# Changing a minibinder against a MarR-family regulator

The target, a MarR-family DNA-binding transcriptional regulator from Thermoactinomycetaceae (possibly one domain of it): MEQLMEFFLKKGLRPFQLDTLMEELEQKLTHSELTTLLFLDYYGELSMSELAQQLGAPLSTLTSMIHRLQKRKLIQREKDLKDRRIYLVKLTADGEGVTQTAKKKINHLFDRVQMALTPQELQQFMSLAVKVAKAIQNESDQPQRNKETKLRNIPIED

The starting minibinder, 63 residues long: SPDRLRVLVARLADELEEVYRDAKAQGKSPRAIEILLQMRATYLLLAYLGADPETQEEFRARR

Computed backbone of the complex, before any changes:
């Protein structure tokens, strides 16, 4: 499952959604930073390991990003009352302001997409997204192909 | 209608979550898992952000 698939899946949402939101936010955020804030809005609070799982990122990479978000006062870390070895990450009021702005922009975008596409086109796009995801899931199960086998399959007679 | 897209995005988010979890449980390649995680995360957050406040509370309650 090559870089073309990654390009279409990531590029098709990232360039048009994230860059537009970032220009209208008071704070400049990377895609990963915004995604982190949105996950915290969705879950309420998460441990560092839970965030790493959601983002698919190494803990070392996440630690640097969380430190930057904390310095910008968009998140805060607190010890878990049940297990004081665990830090829980949650939004601050300023972080909630960013996610509320993102919610407004996403809803305007939904309205624009519905005006641009028919109901059939919307349904086809969603169905194709699922088919692409299932194809990615099955890539490692595909039989290995032999390039030389192609040359042996010349028809004997027509 | 305006609600058609939000319904479809929510359904897509649910299907992608299942595909991602199945791939992870089956031990698919790390590259496939990373791509599926990104797709799943994108549509989960789009479904959440596009939902009305009451539906957003239902999303949070399901976690």
């Amino acid at each position: 499952m090559e870089q073309l698939m990654e390009f279409f899946l990531k590029k098709g949402l990232r360039p048009f959604q994230l860059d537009t939101l970032m220009e209208e936010l008071e704070q400049k955020l990377t895609h990963s930073e915004l995604t982190t804030l949105l996950f915290l809005d969705y879950y309420g609070e998460l441990s560092m390991s839970e965030l790493a799982q959601q983002l698919g990122a190494p803990l070392s990479t996440l630690t640097s990003m969380i430190h930057r978000l904390q310095k910008r006062k968009l998140i805060q870390r607190e010890k878990d009352l049940k297990d004081r070895r665990i830090y829980l990450v949650k939004l601050t009021a300023d972080g909630e302001g960013v996610t509320q702005t993102a919610k407004k922009k996403i809803n305007h975008l939904f309205d624009r997409v519905q005006m641009a596409l028919t109901p059939q086109e919307l349904q086809q796009f969603m169905s194709l997204a699922v088919k692409v995801a299932k194809a990615i899931q099955n890539e490692s199960d595909q039989p290995q192909r032999n390039k030389e086998t192609k040359l042996r399959n010349i028809p004997i007679e027509d | 209608s305006p609600d058609r897209l939000r319904v479809l995005v929510a359904r897509l988010a649910d299907e992608l979550e299942e595909v991602y979890r199945d791939a992870k449980a089956q031990g698919k390649s790390p590259r496939a898992i990373e791509i599926l995680l990104q797709m799943r995360a994108t549509y989960l957050l789009l479904a959440y952000l596009g939902a009305d406040p009451e539906t957003q509370e239902e999303f949070r309650a399901r976690r």

The site had two main parts, both largely helical. Binder helix 1 ran along the target from Asn107 to Gln137, covering nonpolar side chains such as Phe110, Leu122 and Met126. Helix 2 shared that surface and, with helix 3, also met a patch around target Leu38, Phe39, Asp41 and Tyr42.

All structures and binding outcomes here were computed, and none was tested by experiment. Each variant was made from, and compared with, the best design so far, called the reference.

## 1. R4P, L37E, A41G and F59M

Binder Arg4 only grazed target Gln114 and Gln123, while Leu37, Ala41 and Phe59 rested on target Gly56, Phe39 and Tyr42, respectively. With the four changes, the result was a tighter predicted binder than the start, and it became the reference.

Pro4 settled against target Gln114, Glu37 reached target Gln53, and Met59 added a backbone hydrogen bond to target Tyr42. Gly41 largely gave up target Phe39, but binder Gln38 gained a hydrogen bond to the backbone of target Gly56. Removing a methyl group may have let helix 2 sit closer, though no change was tested alone.

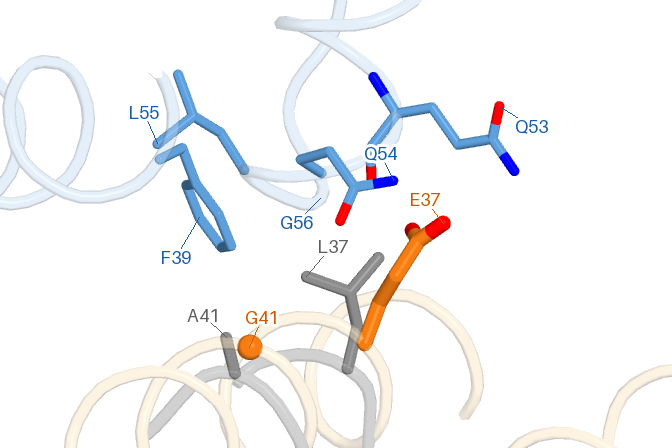
L37E and A41G near target Phe39, Gln53 and Gly56, with old side chains gray, new ones orange and target residues blue. The close-ups each come from a single predicted structure, whose polar contacts are dashed; some don't hold up in repeat predictions, and the text doesn't count them.

## 2. L49I

Binder Leu49 lay among target Leu38, Lys103 and Ile106, with a backbone hydrogen bond to Asn107. For L49I, the prediction was tighter binding, and the change was kept.

Ile49 had the same partners, so the contacts did not explain the gain. Isoleucine branches nearer the backbone, a shape that may have fitted this spot better.

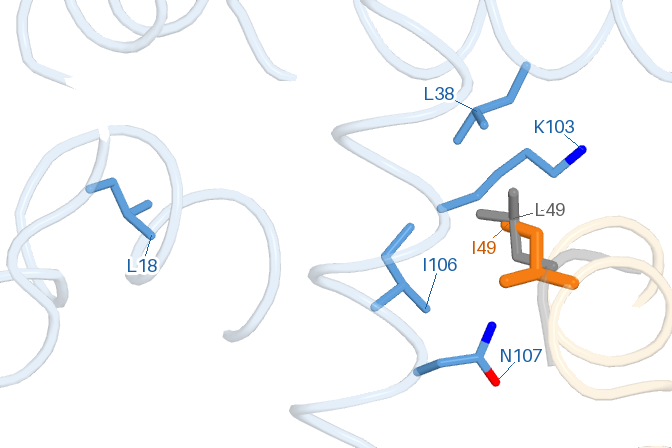
L49I among target Leu38, Lys103, Ile106 and Asn107.

## 3. V9Y and L46W

Binder Val9 scarcely reached target Phe110 and Met126, and Leu46 leaned on the same Phe110. Set against the reference, the variant was judged worse in predicted binding and was dropped.

Both new rings met target Phe110, and Trp46 added target Ile106, but binder Leu5 lost target Leu122. Two bulky aromatics may have crowded one surface at a neighbor's expense.

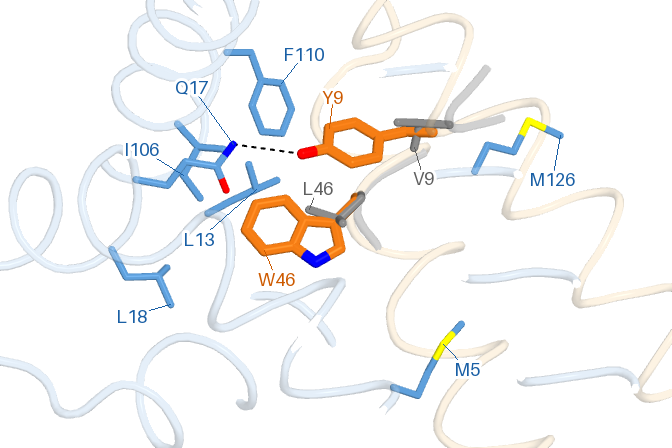
L46W and V9Y around target Ile106, Phe110 and Met126.

## 4. R63Y

The binder's last residue, Arg63, lay against target Tyr43. Changing it to tyrosine gave a looser predicted binder, so the reference stood.

Tyr63 touched both target Tyr42 and Tyr43, so wider contact did not ensure a gain. Arginine's charge or flexibility may have mattered more.

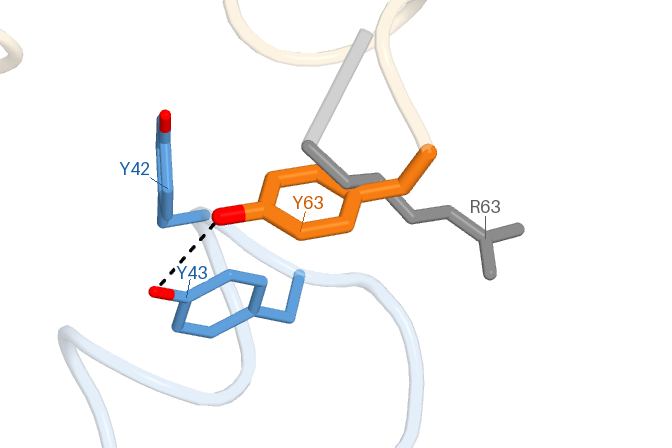
R63Y beside target Tyr42 and Tyr43, with the old binder laid onto the new pose.

## 5. L12F and Y48M

Binder Leu12 touched target Met126 and Ala129, while Tyr48 hydrogen-bonded to target Asp41 and rested on Tyr42. This pair was predicted to bind far more loosely and was discarded.

The binder could not be placed reliably, leaving no new contacts to read. Methionine lacks tyrosine's hydroxyl, and phenylalanine may have been too large for position 12; either could have contributed.

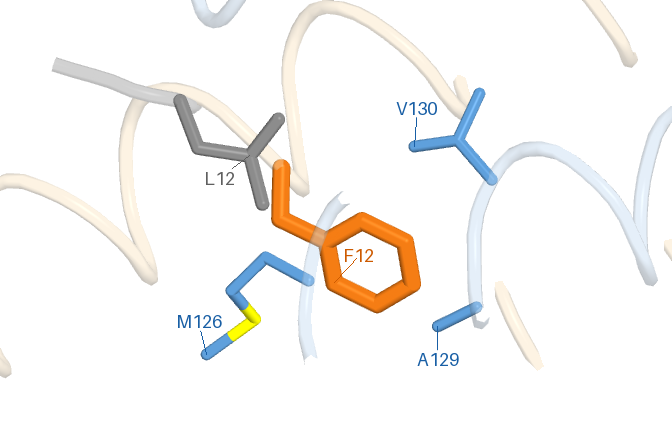
L12F with target Met126, Ala129 and Val130.

## 6. L44S and M59R

Binder Leu44 and Met59 both pressed against target Tyr42. In the comparison, the variant's modeled binding was worse, and neither change was kept.

Ser44 and Arg59 hardly met that ring, and hydrogen bonds to target Gln54 and Gly56 disappeared elsewhere. A tiny polar side chain and a charged one probably covered the aromatic surface poorly.

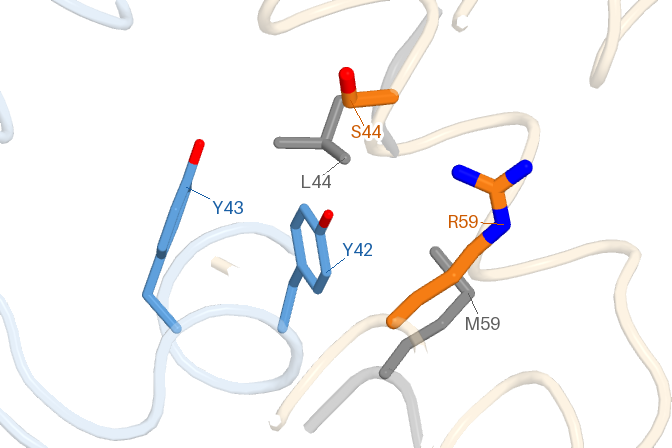
L44S and M59R near target Tyr42 and Tyr43.

## 7. V19I

Binder Val19 sat against target Ala133, Lys134 and Gln137. V19I yielded a binder predicted to be about as tight as the reference, and valine stayed.

Ile19 retained those partners and added a backbone hydrogen bond to target Gln137. The site seemed to tolerate an extra carbon without rewarding it.

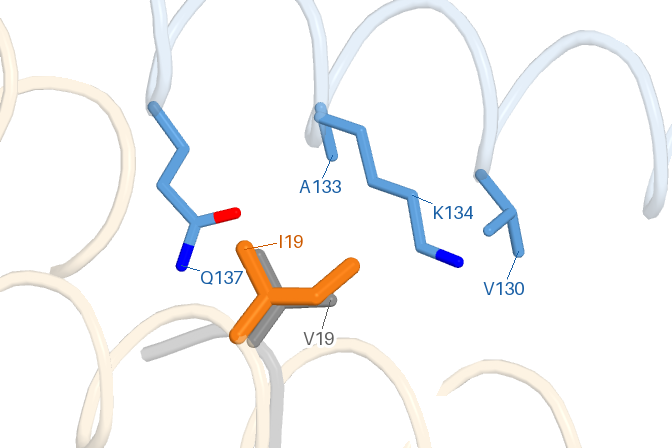
V19I against target Ala133, Lys134 and Gln137.

## 8. V19L, Q26N, A32Y and I49Y

Binder Val19 touched target Ala133, Lys134 and Gln137, while Gln26 and Ala32 skimmed target Gln137 and Ile136. Ile49 lay among target Leu38, Lys103 and Ile106. The expectation for this set was looser binding, and it was left behind.

The binder shifted. Tyr32 and Tyr49 made hydrogen bonds to target Gln137 and Asp41, but Leu19 held no lasting contact and binder Leu12 lost target Ala129. The added bulk may have unseated helix 1.

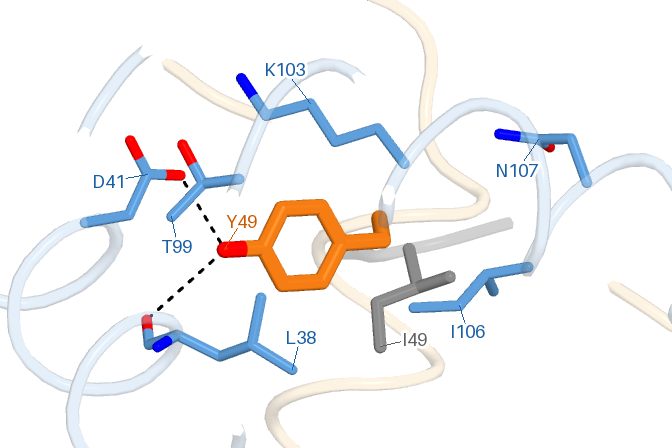
I49Y among target Leu38, Asp41, Lys103 and Ile106.

## 9. P4K, R6E, V19K and T42D

Binder Arg6 formed a salt bridge with target Asp111, hydrogen-bonded to Asn107 and lay on Phe110. Pro4 met target Gln114, Val19 sat by target Ala133, Lys134 and Gln137, and Thr42 had no regular partner. Computed binding was judged worse than that of the reference, which was retained.

Asp42 gained a salt bridge with target Arg14, but Glu6 lost the arginine's contacts, Lys4 nearly let go, and Lys19 kept only target Lys134. Reversing the charge beside an acidic target residue was one plausible cost.

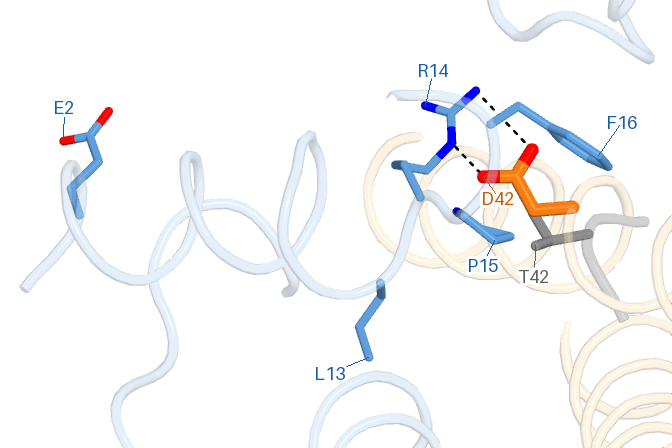
T42D near target Leu13, Arg14 and Pro15.

## 10. L5Q, D22Y, A23S and R63I

Binder Leu5 nestled among target Phe110, Val113, Gln114 and Leu122. Ala23 and, faintly, Asp22 touched target Gln137, and Arg63 met target Tyr43. Together the changes made a far looser predicted binder, which was rejected.

No dependable binding arrangement emerged. Placing polar glutamine in a mostly nonpolar hollow was a likely cause, although it was not isolated.

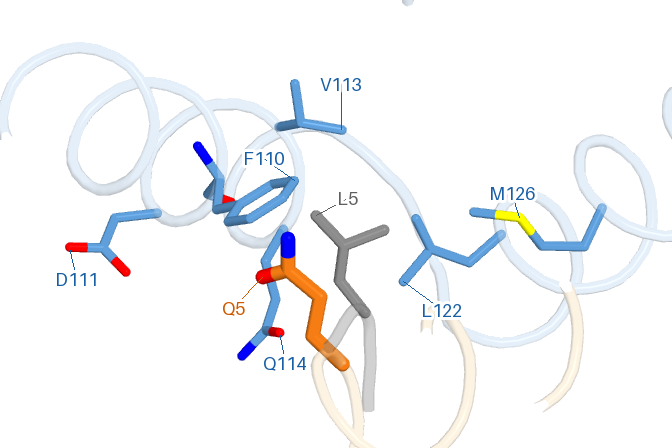
L5Q among target Phe110, Val113, Gln114 and Leu122, with the variant laid onto the earlier design's pose.

## 11. R6L, L36Y, L45V and R60Y

Binder Arg6 engaged target Asn107, Phe110 and Asp111, and Leu36 covered target Ala133, Ile136 and Gln137. Leu45 lay on target Leu38 and Phe39, and Arg60 on target Tyr42. Here the prediction was far looser binding, and nothing carried forward.

The modeled complex was too uncertain to show why. Leucine could not replace the salt bridge at position 6, and resizing two well-seated leucines may have spoiled the fit of helix 2.

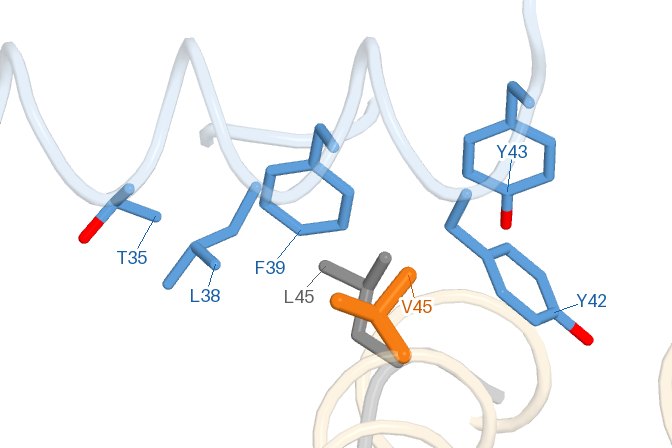
L45V with target Thr35, Leu38, Phe39 and Tyr42.

## 12. E34R and I49L

Binder Glu34 brushed target Gly56 and Pro58, while Ile49 contacted target Leu38, Lys103 and Ile106. Weighed against the reference, the variant had worse predicted binding and was set aside.

Arg34 rested on target Gly56, and Leu49 kept the isoleucine's partners. The loss agreed with the preference for isoleucine in variant 2, though E34R may also have contributed.

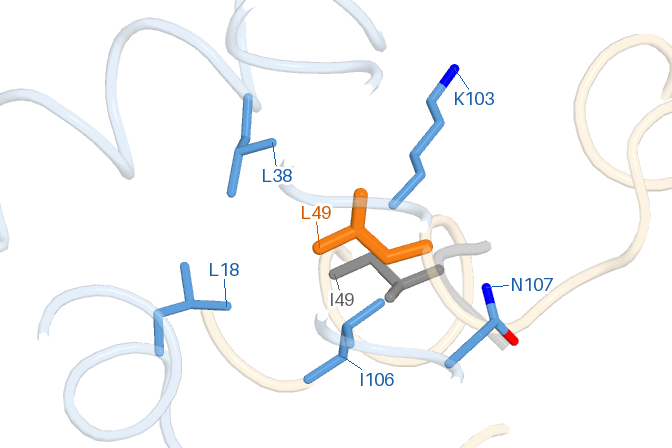
I49L among target Leu18, Leu38, Lys103 and Ile106.

## 13. P4S and Y48M

Binder Pro4 touched target Gln114, and Tyr48 linked to target Asp41 by a hydrogen bond while resting on Tyr42. The resulting binder was predicted to be far looser than the reference and was not adopted.

Ser4 hydrogen-bonded to target Gln114, while Met48 kept target Tyr42 but lost Asp41. Both variants containing Y48M fared very poorly, suggesting that the hydroxyl mattered, though each included another change.

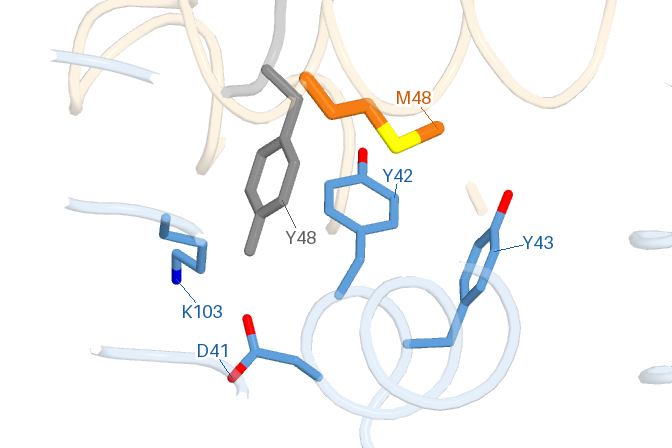
Y48M beside target Asp41, Tyr42 and Lys103.

## 14. P4R, L8F, G41A and I49L

Binder Pro4 met target Gln114, and Leu8 covered target Leu122, Gln123 and Met126. Gly41 hardly reached target Phe39 or Gln54, and Ile49 lay by target Leu38, Lys103 and Ile106. This combination was expected to bind far more loosely, so the reference remained.

Arg4, Phe8 and Ala41 reached target Pro119, Phe125 and Phe39, respectively, but binder Glu37 and Gln38 lost target Gly56. Three changes restored starting residues, probably undoing earlier gains.

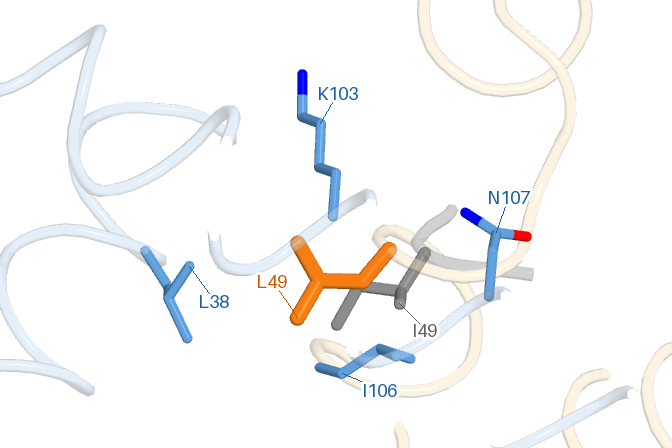
I49L with target Leu38, Lys103, Ile106 and Asn107.

## 15. V9L and E34Q

Binder Val9 made only glancing contact with target Phe110 and Met126, as did Glu34 with target Gly56 and Pro58. The variant's predicted binding was judged better, and it became the reference.

Leu9 and binder Ile49 now both met target Phe110, and binder Glu37 hydrogen-bonded to target Gln53. Gln34 remained peripheral. Leucine plausibly filled a gap without tyrosine's bulk, but the two changes were not separated.

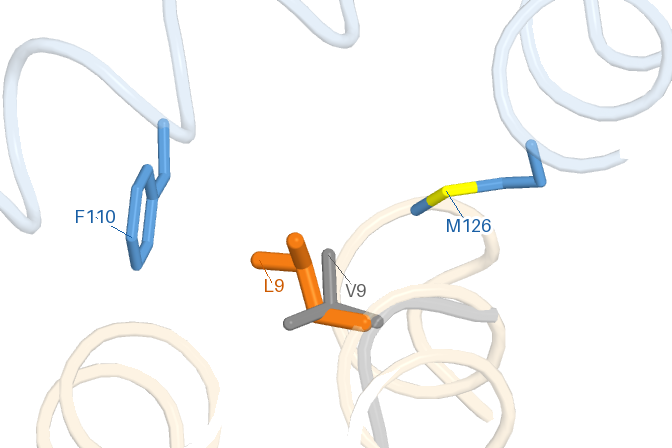
V9L beside target Phe110 and Met126.

## 16. L5I, E15P, R40Q and L44M

Binder Leu5 occupied the hollow by target Phe110 and Leu122. Glu15 touched target Val130, Arg40 hydrogen-bonded to target Gln54, and Leu44 met target Tyr42. These changes produced a looser predicted binder and were dropped.

Ile5 kept its partners and Met44 added target Phe39 and Tyr43, but Pro15 and Gln40 largely disengaged. Proline lacks a backbone amide hydrogen, so it may have strained the middle of helix 1 despite being tolerated near its start.

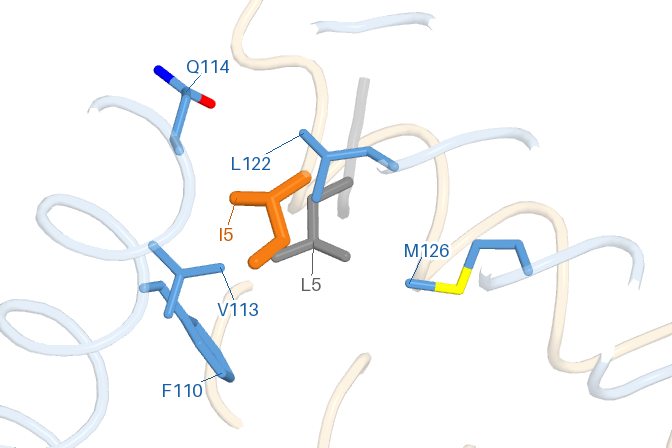
L5I among target Phe110, Val113, Gln114 and Leu122.

## 17. D3N, L9W, A23Y and E37S

Binder Asp3 hydrogen-bonded to target Gln114, close to the similarly charged Asp111. Leu9 lay on target Phe110, Ala23 grazed target Gln137, and Glu37 hydrogen-bonded to target Gln53. For these changes, modeled binding was looser, and the reference held.

The binder moved. Asn3 and Tyr23 found target Phe110 and Arg152, and Ser37 bonded to the backbone of target Gln53. However, Trp9 scarcely met target Phe110, and binder Leu5 lost target Gln114. As in variant 3, a ring may have been too large at position 9.

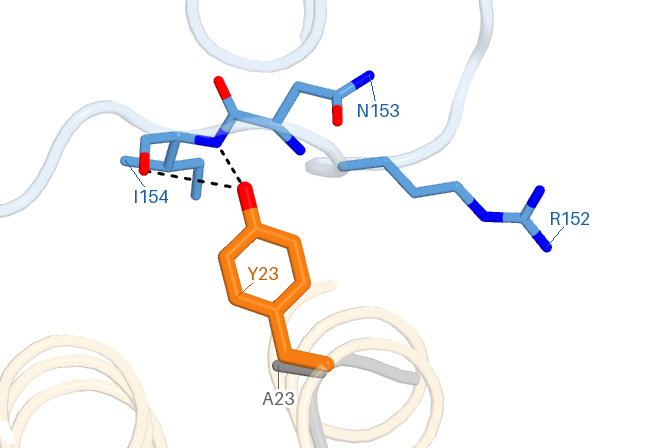
A23Y near target Arg152, Asn153 and Ile154, with the old binder laid onto the new pose.

## 18. L8M, E15R, Y43F and L44T

Binder Leu8 contacted target Leu122, Gln123 and Met126, and Glu15 touched target Val130. The binder's Tyr43 skimmed target Phe125, and its Leu44 lay on target Tyr42. Compared with the reference, predicted binding was better, and all four changes were kept.

Binder Met8, Phe43 and Leu12 all gained contact with target Phe125, while Arg15 and Thr44 kept the old partners. Better nonpolar cover of that ring may have outweighed both a lost hydrogen bond to target Gln54 and the nearness of Arg15 to positively charged target Lys134.

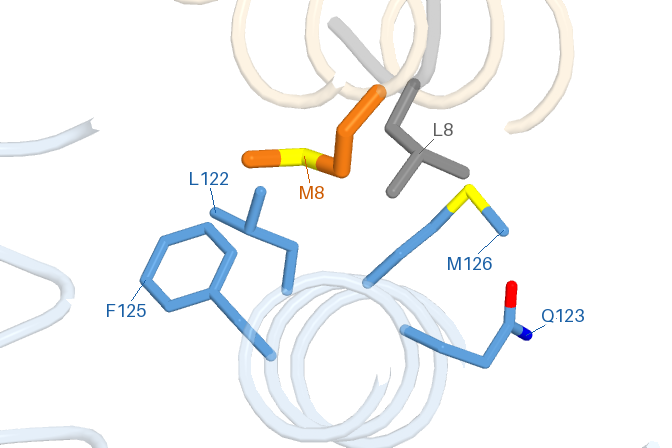
L8M among target Leu122, Gln123, Phe125 and Met126.

## The final design and what the target wants

Variant 18 was the best overall, with far better predicted binding than the start. It carried R4P, L8M, V9L, E15R, E34Q, L37E, A41G, Y43F, L44T, L49I and F59M.

Its sequence: SPDPLRVMLARLADRLEEVYRDAKAQGKSPRAIQILEQMRGTFTLLAYIGADPETQEEMRARR

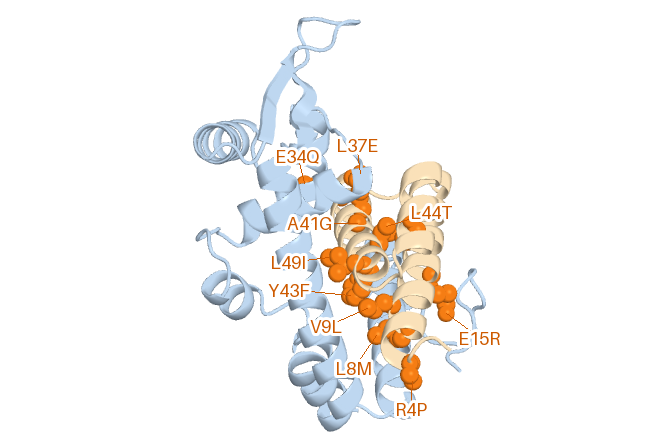
The final complex, with the target pale blue, the binder pale orange and side chains that differ from the start as orange spheres.

The predictions favored closely fitted nonpolar side chains. Binder Leu5, Leu9 and Leu46 gathered around target Phe110; Met8, Leu12 and Phe43 around target Phe125; Val19 and Leu36 by target Ala133; and Leu45 and Ile49 by target Leu38. Only the gain from Ile49 was shown by a single change.

They also favored keeping binder Arg6 opposite target Asn107 and Asp111, Tyr48 opposite target Asp41, and Arg63 by target Tyr43, with positions 44 and 59 staying in contact with target Tyr42.

The patterns to avoid, inferred from grouped changes, were aromatic bulk at binder positions 9 and 49, a polar residue at 5, loss of the arginine at 6 or the tyrosine at 48, and proline in mid-helix. New contacts often failed to improve predicted binding when established ones were lost along the way.